Side-chain changes in a minibinder against a GFA family protein

The starting design is a 74-residue minibinder that sets three helices against the strands and loops of its target, a GFA family protein from Alphaproteobacteria.

Target sequence: MLFEGGCQCGRTRYRARGPRDRASICYCRMCQKASGGPFMAFVRFPADQVEWLTAPSVFASSNRAERGFCAVCGTPLTYRHIGAPYISVTLHSLDDPTTVRPDMVFSPGAAPDWCFALADLPKQQMDFAADPDFRNYQRPATRER

Starting design: LSFLFSKEDDDEPDLSLEEVFEEFSDEEILAVYRARWRFYEEMQALGLDLSEEETQRKLRKVRRRSYRAIREAR

In silico complex, binder last:
Amino acid sequence: MLFEGGCQCGRTRYRARGPRDRASICYCRMCQKASGGPFMAFVRFPADQVEWLTAPSVFASSNRAERGFCAVCGTPLTYRHIGAPYISVTLHSLDDPTTVRPDMVFSPGAAPDWCFALADLPKQQMDFAADPDFRNYQRPATRER
Amino acid sequence: LSFLFSKEDDDEPDLSLEEVFEEFSDEEILAVYRARWRFYEEMQALGLDLSEEETQRKLRKVRRRSYRAIREAR
């Protein structure tokens, strides 16, 4: 099974050949800082099954771990313990993230309370089609043959 | 444990991904991955201060021996 993904601008892309390992959500403060949201979602692969068409830039977030990202658009892409036989890609960097459902949660005690009460917030649909000058610079998903 | 420090397997080529996917099932590939993951965790738990290069060399050795063991069990 083939998984493809990459950053928003299309500069940094990967191919991951199955089988995959677990998928997870992490609420820790480092993941919150890296995403700018309340958590990051990941899917883990054996590291030798992931091929980079263009390698990500890395930030050593601790003496144990690196975080990969696209230096052009900033999309967070990976988490890996240095030297580990796995690499995690961010779930929503997959071209089709609906193929993977998280089955584990890390650091649930760091989750903001409001994450579990989103139904109570006012809702507004954004209508980008109403702006004829709107241009989306996100590159569409590409499947290579 | 002593076979992981033997030099005998250091000269053997690693299987390519294509070779692995042609011969081994998903369950076998994950079993090999989990053997490498467990070994990595054991090294960390022992506090070994191995360079990344040394760590990768040992993980490649676990990979080679694990696939060999699967072949030999057939």

Every structure and outcome here is a computed prediction, and none rests on a binding measurement.

Helix 1 of the binder lies against target R17, G18, D48 and Q49. Helix 2 runs from target P19, past D21, P46 and D48, to Y86 and the loop from I82 to P85. Helix 3 meets that same loop and also reaches target D48. Each mutant is made from, and compared with, the baseline, meaning the best design so far.

Binder R36 sits in the middle of helix 2. What does R36L do?

Result: R36L ranks worse than the baseline. The arginine forms a salt bridge with target D48 and rests against P85, whereas the mutant cannot be placed reliably on the target. Leucine is shorter and uncharged, so loss of the pairing with D48 is a likely cause. R36 stays.

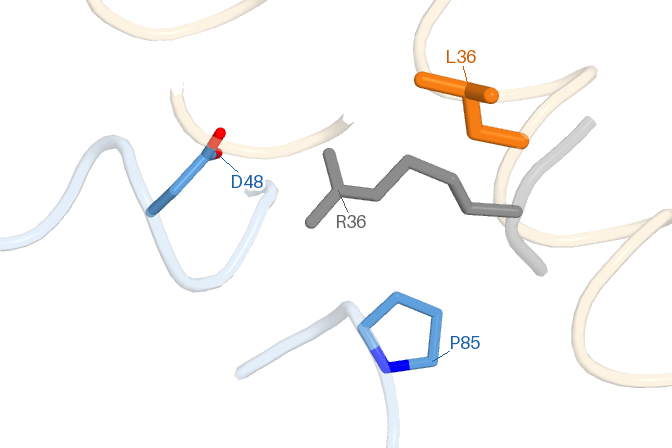
R36L is overlaid on the earlier pose beside target D48 and P85, with the old side chain gray, the new one orange and target residues blue. Throughout, dashed lines are the polar contacts of just the one model drawn; some don't hold up in repeat predictions, and the text doesn't count them.

How does the design respond to L30P and R36E together, both in helix 2?

Result: This double mutant ranks lower and is set aside. In the baseline, binder L30 touches target P19 and R36 pairs with target D48; for the mutant, no dependable binding arrangement emerges. Proline tends to disrupt a helix, and glutamate could repel D48. Either might be responsible, and this mutant cannot separate them.

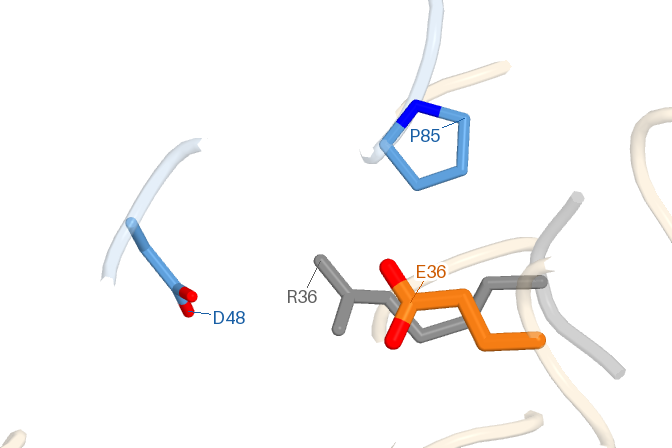
R36E is shown with target D48 and P85.

What happens with D26Y, near the start of helix 2?

Result: D26Y ranks worse, so the aspartate remains. Binder D26 lies against target P19, but with tyrosine the binder's placement becomes uncertain. The ring may be too bulky beside this loop, or the helix may miss an aspartate, which often stabilizes a first turn.

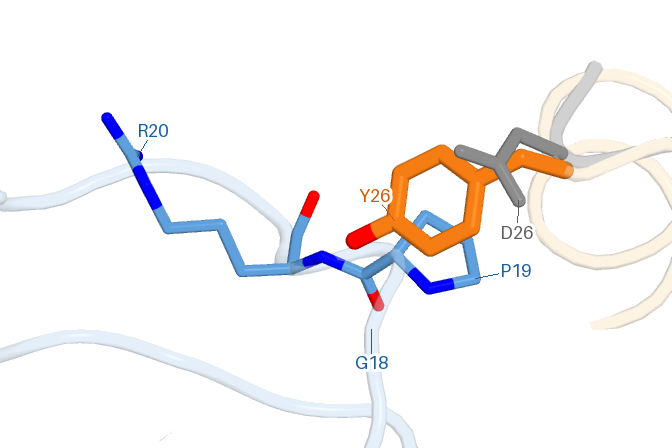
D26Y is overlaid on the earlier pose near target G18, P19 and R20.

One turn along the same helix, how does L30S fare?

Result: The serine mutant ranks lower, and L30 is retained. Leucine offers a nonpolar surface to the ring of target P19. Small, polar serine would probably cover that ring poorly, though the mutant's position is too uncertain for its contacts to be read.

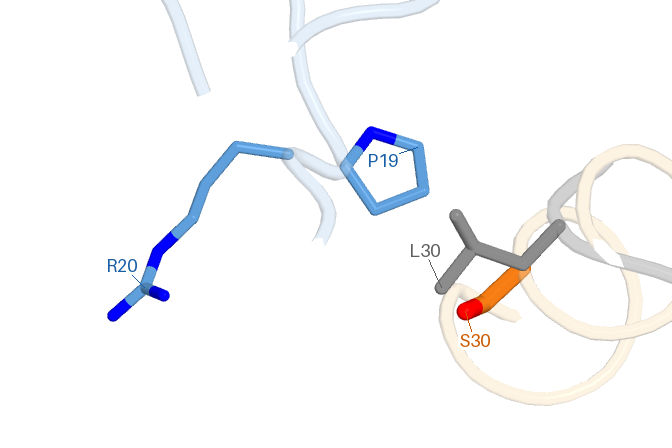
L30S appears beside target P19 and R20.

Binder F21 belongs to helix 1. What is the effect of F21M?

Result: F21M ranks better and becomes the baseline. Phenylalanine contacts target R17, G18 and Q49. Methionine keeps R17 and G18 but gives up Q49, while binder L17 gains a contact with target R17. A slimmer, nonaromatic side chain may let helix 1 settle more comfortably, even though it reaches less of the target itself.

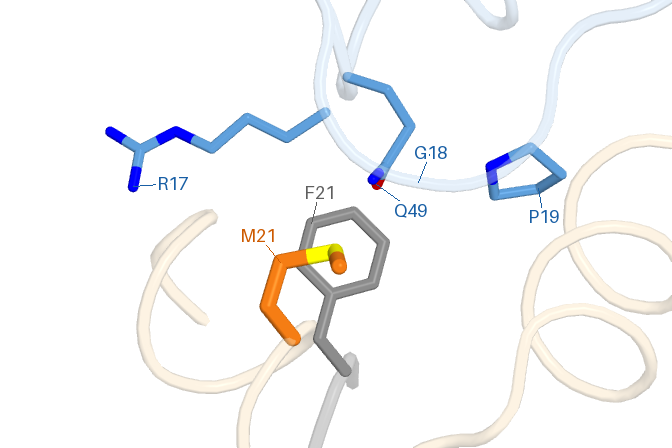
F21M is shown among target R17, G18, P19 and Q49.

Y33F removes a hydroxyl group from helix 2. Where does this mutant land?

Result: It ranks worse, and Y33 stays. Both rings lie against target D21, P46 and Y86, but only tyrosine makes a hydrogen bond to D21. In the mutant, binder L30 gains a contact with target D21 and binder R34 forms a salt bridge to it. These gains do not make up the difference, which suggests that the hydroxyl's bond is valuable.

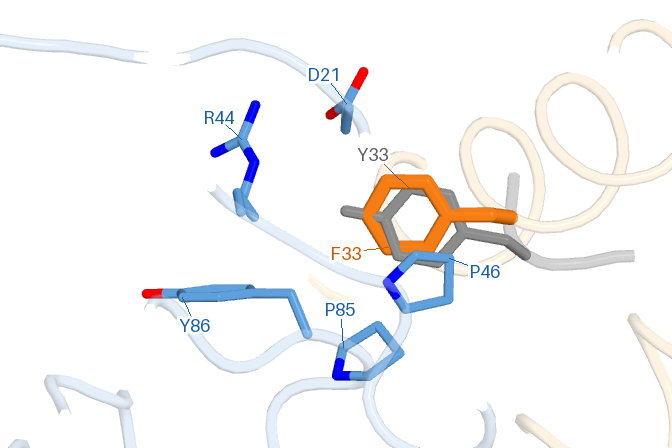
Y33F is drawn with target D21, R44, P46, P85 and Y86.

What follows from trimming a helix 3 side chain with Q56A?

Result: Q56A ranks about level with the baseline and is not adopted. The glutamine makes a hydrogen bond to the backbone of target G83, while alanine has no persistent contact with the target. This bond appears to add little, perhaps because fixing a flexible side chain in place costs about as much as the bond returns.

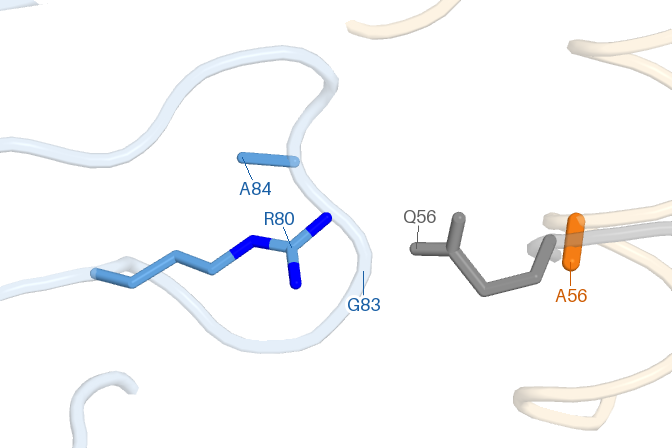
Q56A is shown near target R80, G83 and A84.

E18D shortens an acidic side chain in helix 1. How does it compare?

Result: The aspartate mutant ranks higher and is carried forward. Both acids form a salt bridge with target R17, so the contacts alone do not explain the gain. One possibility is that the shorter side chain gives up less freedom of movement in making the same pair.

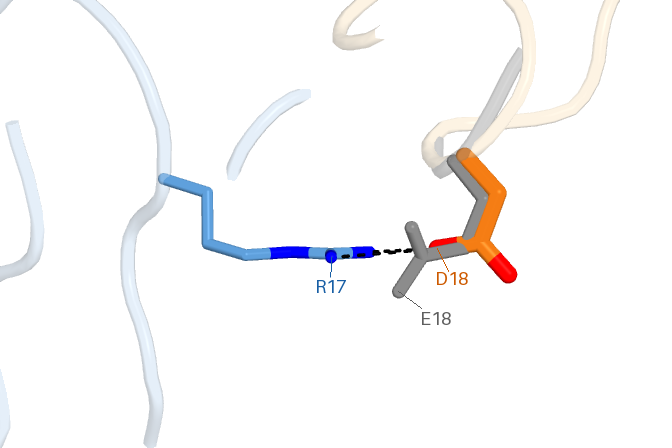
E18D is drawn next to target R17.

What comes of combining M21L in helix 1 with Y40W in helix 2?

Result: Together they rank better, and both enter the baseline. Binder L21 keeps methionine's contact with target R17 but not with G18. At binder position 40, tyrosine lies along target G83, A84 and P85 and hydrogen-bonds to the backbone of I82. Tryptophan extends that packing to H81 and Y86 and bonds to the backbone of G83 instead, while binder T55 loses its packing against G83. Broader coverage of the loop by the larger ring is a plausible explanation, but neither change is tested alone, so the credit belongs to the pair.

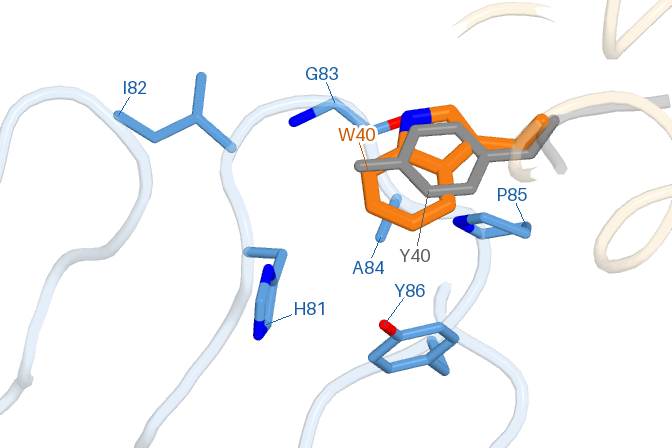
Y40W is shown with target H81, I82, G83, A84, P85 and Y86.

E52W and L59N both alter helix 3. What is their joint effect?

Result: This mutant ranks far worse, and neither change is kept. Binder E52 only grazes target I82 and G83, and tryptophan there rests against G83. However, the packing of binder L59 against target P85 dwindles to a faint touch with asparagine, and binder W40 loses target Y86. A polar amide may be a poor partner for proline, or the added bulk may disturb the fit around the loop; their shares are unknown.

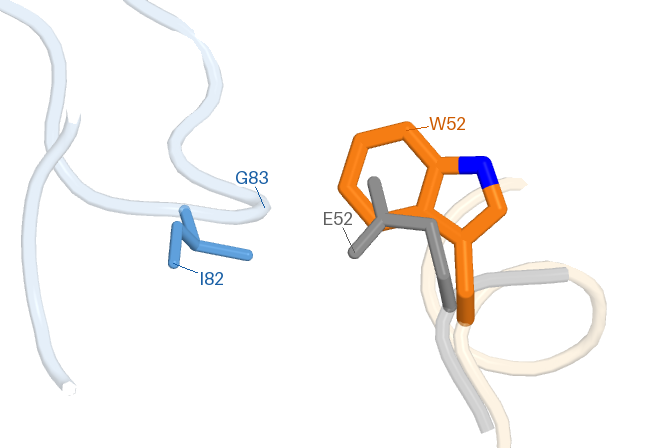
E52W appears alongside target I82 and G83.

How does W37M, which replaces a large ring system in helix 2, turn out?

Result: W37M ranks higher and gives a new baseline. Tryptophan contacts target Y86, whereas methionine reaches both P85 and Y86. Its flexible, nonpolar chain probably follows the contour of these neighbouring rings more closely than a rigid indole can.

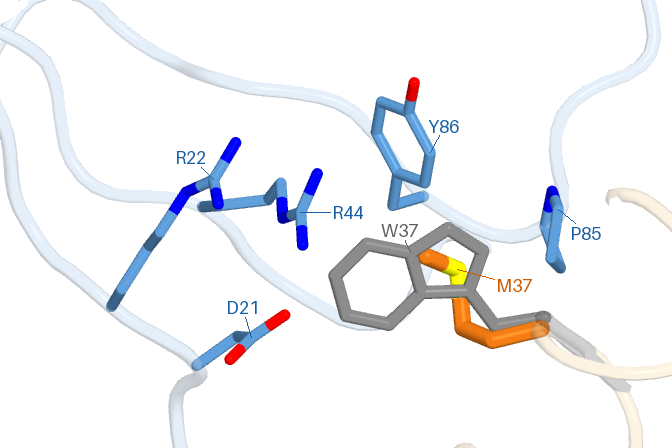
W37M is drawn among target D21, R22, R44, P85 and Y86.

What does reversing a charge in helix 3 with E52R do?

Result: The ranking is essentially unchanged, so E52 stays. Glutamate makes only glancing contact with target R80, I82 and G83, while arginine forms a salt bridge with target E66. A new ion pair need not bring a net gain, possibly because both charges are already well accommodated by water.

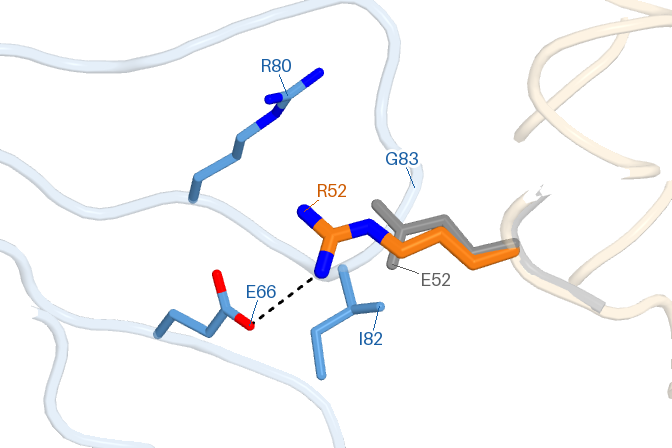
E52R is shown with target E66, R80, I82 and G83.

L30K and E52K put lysines into helices 2 and 3. How does the pair do?

Result: The double mutant ranks lower and is dropped. Binder K30 still lies against target P19, as leucine does, while K52 trades glutamate's light touches for no lasting contact. Elsewhere, binder W40 loses its hydrogen bond and packing with target G83, and binder L59 loses target P85. A looser fit on that loop may explain the decline, but it cannot be assigned to either lysine alone.

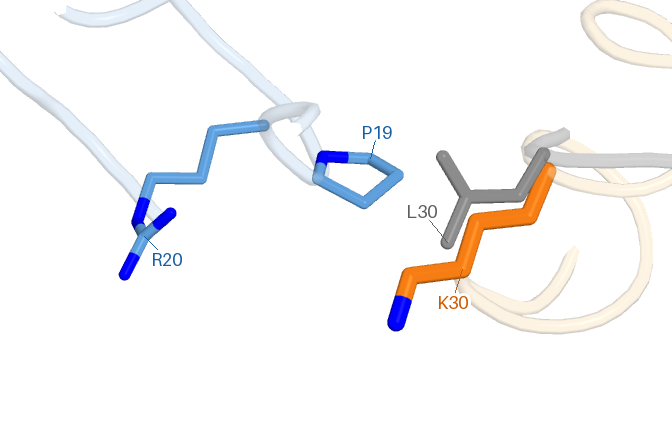
L30K is drawn beside target P19 and R20.

What happens when Y33K exchanges a helix 2 ring for a positively charged chain?

Result: Y33K ranks far lower, and the tyrosine is kept. Binder Y33 hydrogen-bonds to target D21 and fits against D21, P46 and Y86; with lysine, the binder has no trustworthy placement. Lysine could in principle pair with D21, but it lacks a flat aromatic surface. Taken with Y33F, this suggests that both the ring and the hydroxyl matter.

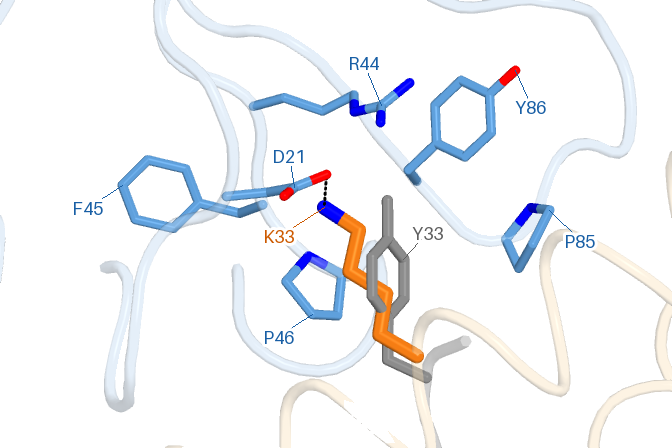
Y33K is shown among target D21, R44, F45, P46, P85 and Y86.

Binder T55 lies in helix 3. What is the outcome of T55I?

Result: With isoleucine the design ranks better, and the change joins the baseline. Threonine only brushes target G83, whereas isoleucine sits against it, and binder E52 now packs against target I82 and G83 too. Glycine leaves the loop's backbone accessible, and the larger nonpolar side chain probably fills space over it.

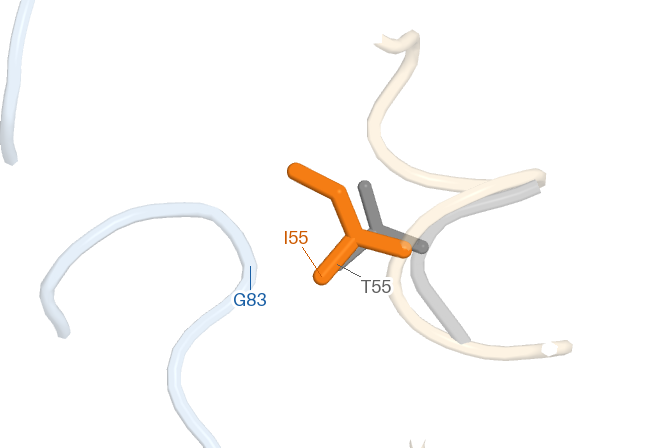
T55I is drawn next to target G83.

D18T removes a charge from helix 1. How does this mutant compare?

Result: D18T ranks about the same, and the baseline keeps D18. The salt bridge to target R17 gives way to a hydrogen bond with the same residue. A short polar partner for this arginine seems sufficient, even without a negative charge.

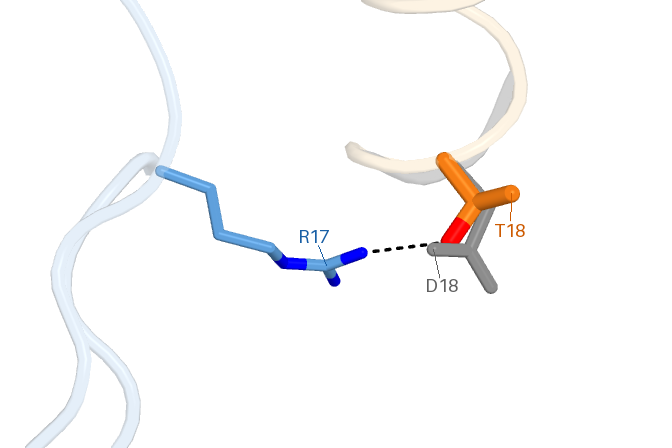
D18T is shown with target R17.

At the same binder position, what does D18W do?

Result: The tryptophan mutant ranks worse and is not taken up. Aspartate's salt bridge to target R17 disappears, and the large ring finds no stable contact in its place. Losing a polar partner for R17, which threonine still provides, is the likely cost.

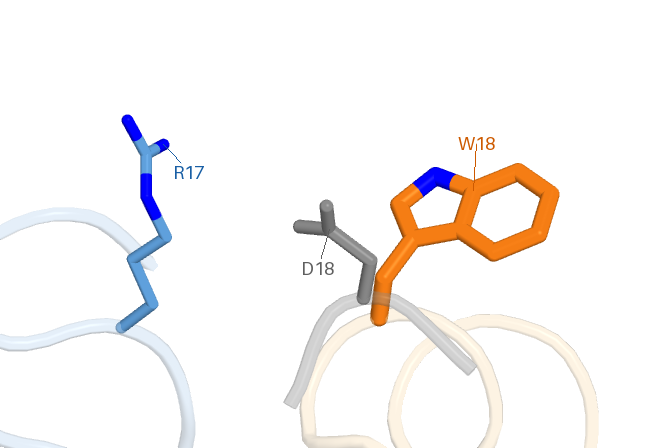
D18W appears beside target R17.

The best design overall is the baseline reached with T55I. It carries E18D, F21L (by way of methionine), W37M, Y40W and T55I, ranks far better than the starting design, and has a confidently predicted interface.

Final design: LSFLFSKEDDDEPDLSLDEVLEEFSDEEILAVYRARMRFWEEMQALGLDLSEEEIQRKLRKVRRRSYRAIREAR

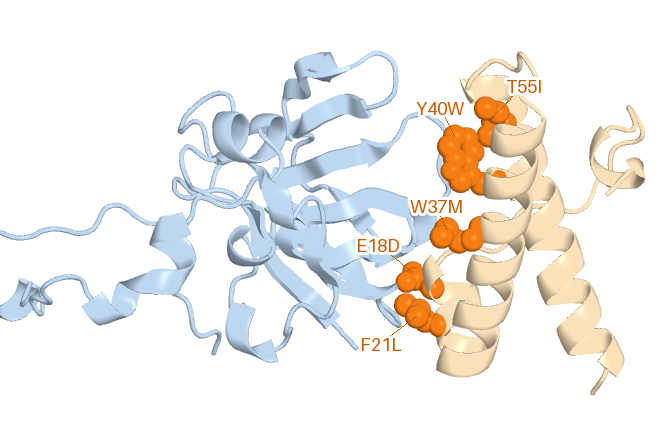
The whole final complex is shown with the target pale blue, the binder pale orange and the side chains that differ from the start as orange spheres.

Against this target, the predictions favor a binder anchored by helix 2. Position 33 is best served by tyrosine, with its ring against target P46 and Y86 and its hydroxyl bonded to target D21. Arginine is favored at binder position 36, opposite target D48, as are binder D26 and L30 beside target P19. Binder L17, I29 and R63 also contact the target, the last through a salt bridge to D48, but their importance is untested.

Around the target stretch from H81 to Y86, the predictions favor well-fitted, largely nonpolar side chains: methionine at binder position 37, isoleucine at 55, tryptophan at 40 and leucine at 59, though the evidence for the last two comes only from double mutants. In the final model W40 covers target H81, G83, A84 and P85 without its earlier hydrogen bond or Y86 contact. Binder E52 ends up paired with target R80 and binder Q56 bonds to the G83 backbone, yet each position tolerates a substitution in an earlier baseline. Facing target R17, helix 1 does best with a short polar residue at 18, aspartate or threonine, and a nonaromatic hydrophobic one at 21.

The predictions disfavor removing the ring or hydroxyl at binder position 33, giving up the positive charge at 36, shrinking 30 to serine, and placing bulky aromatics at 18 or 26. They also count against the combinations of E52W with L59N and of L30K with E52K, both of which thin the modelled packing around target P85.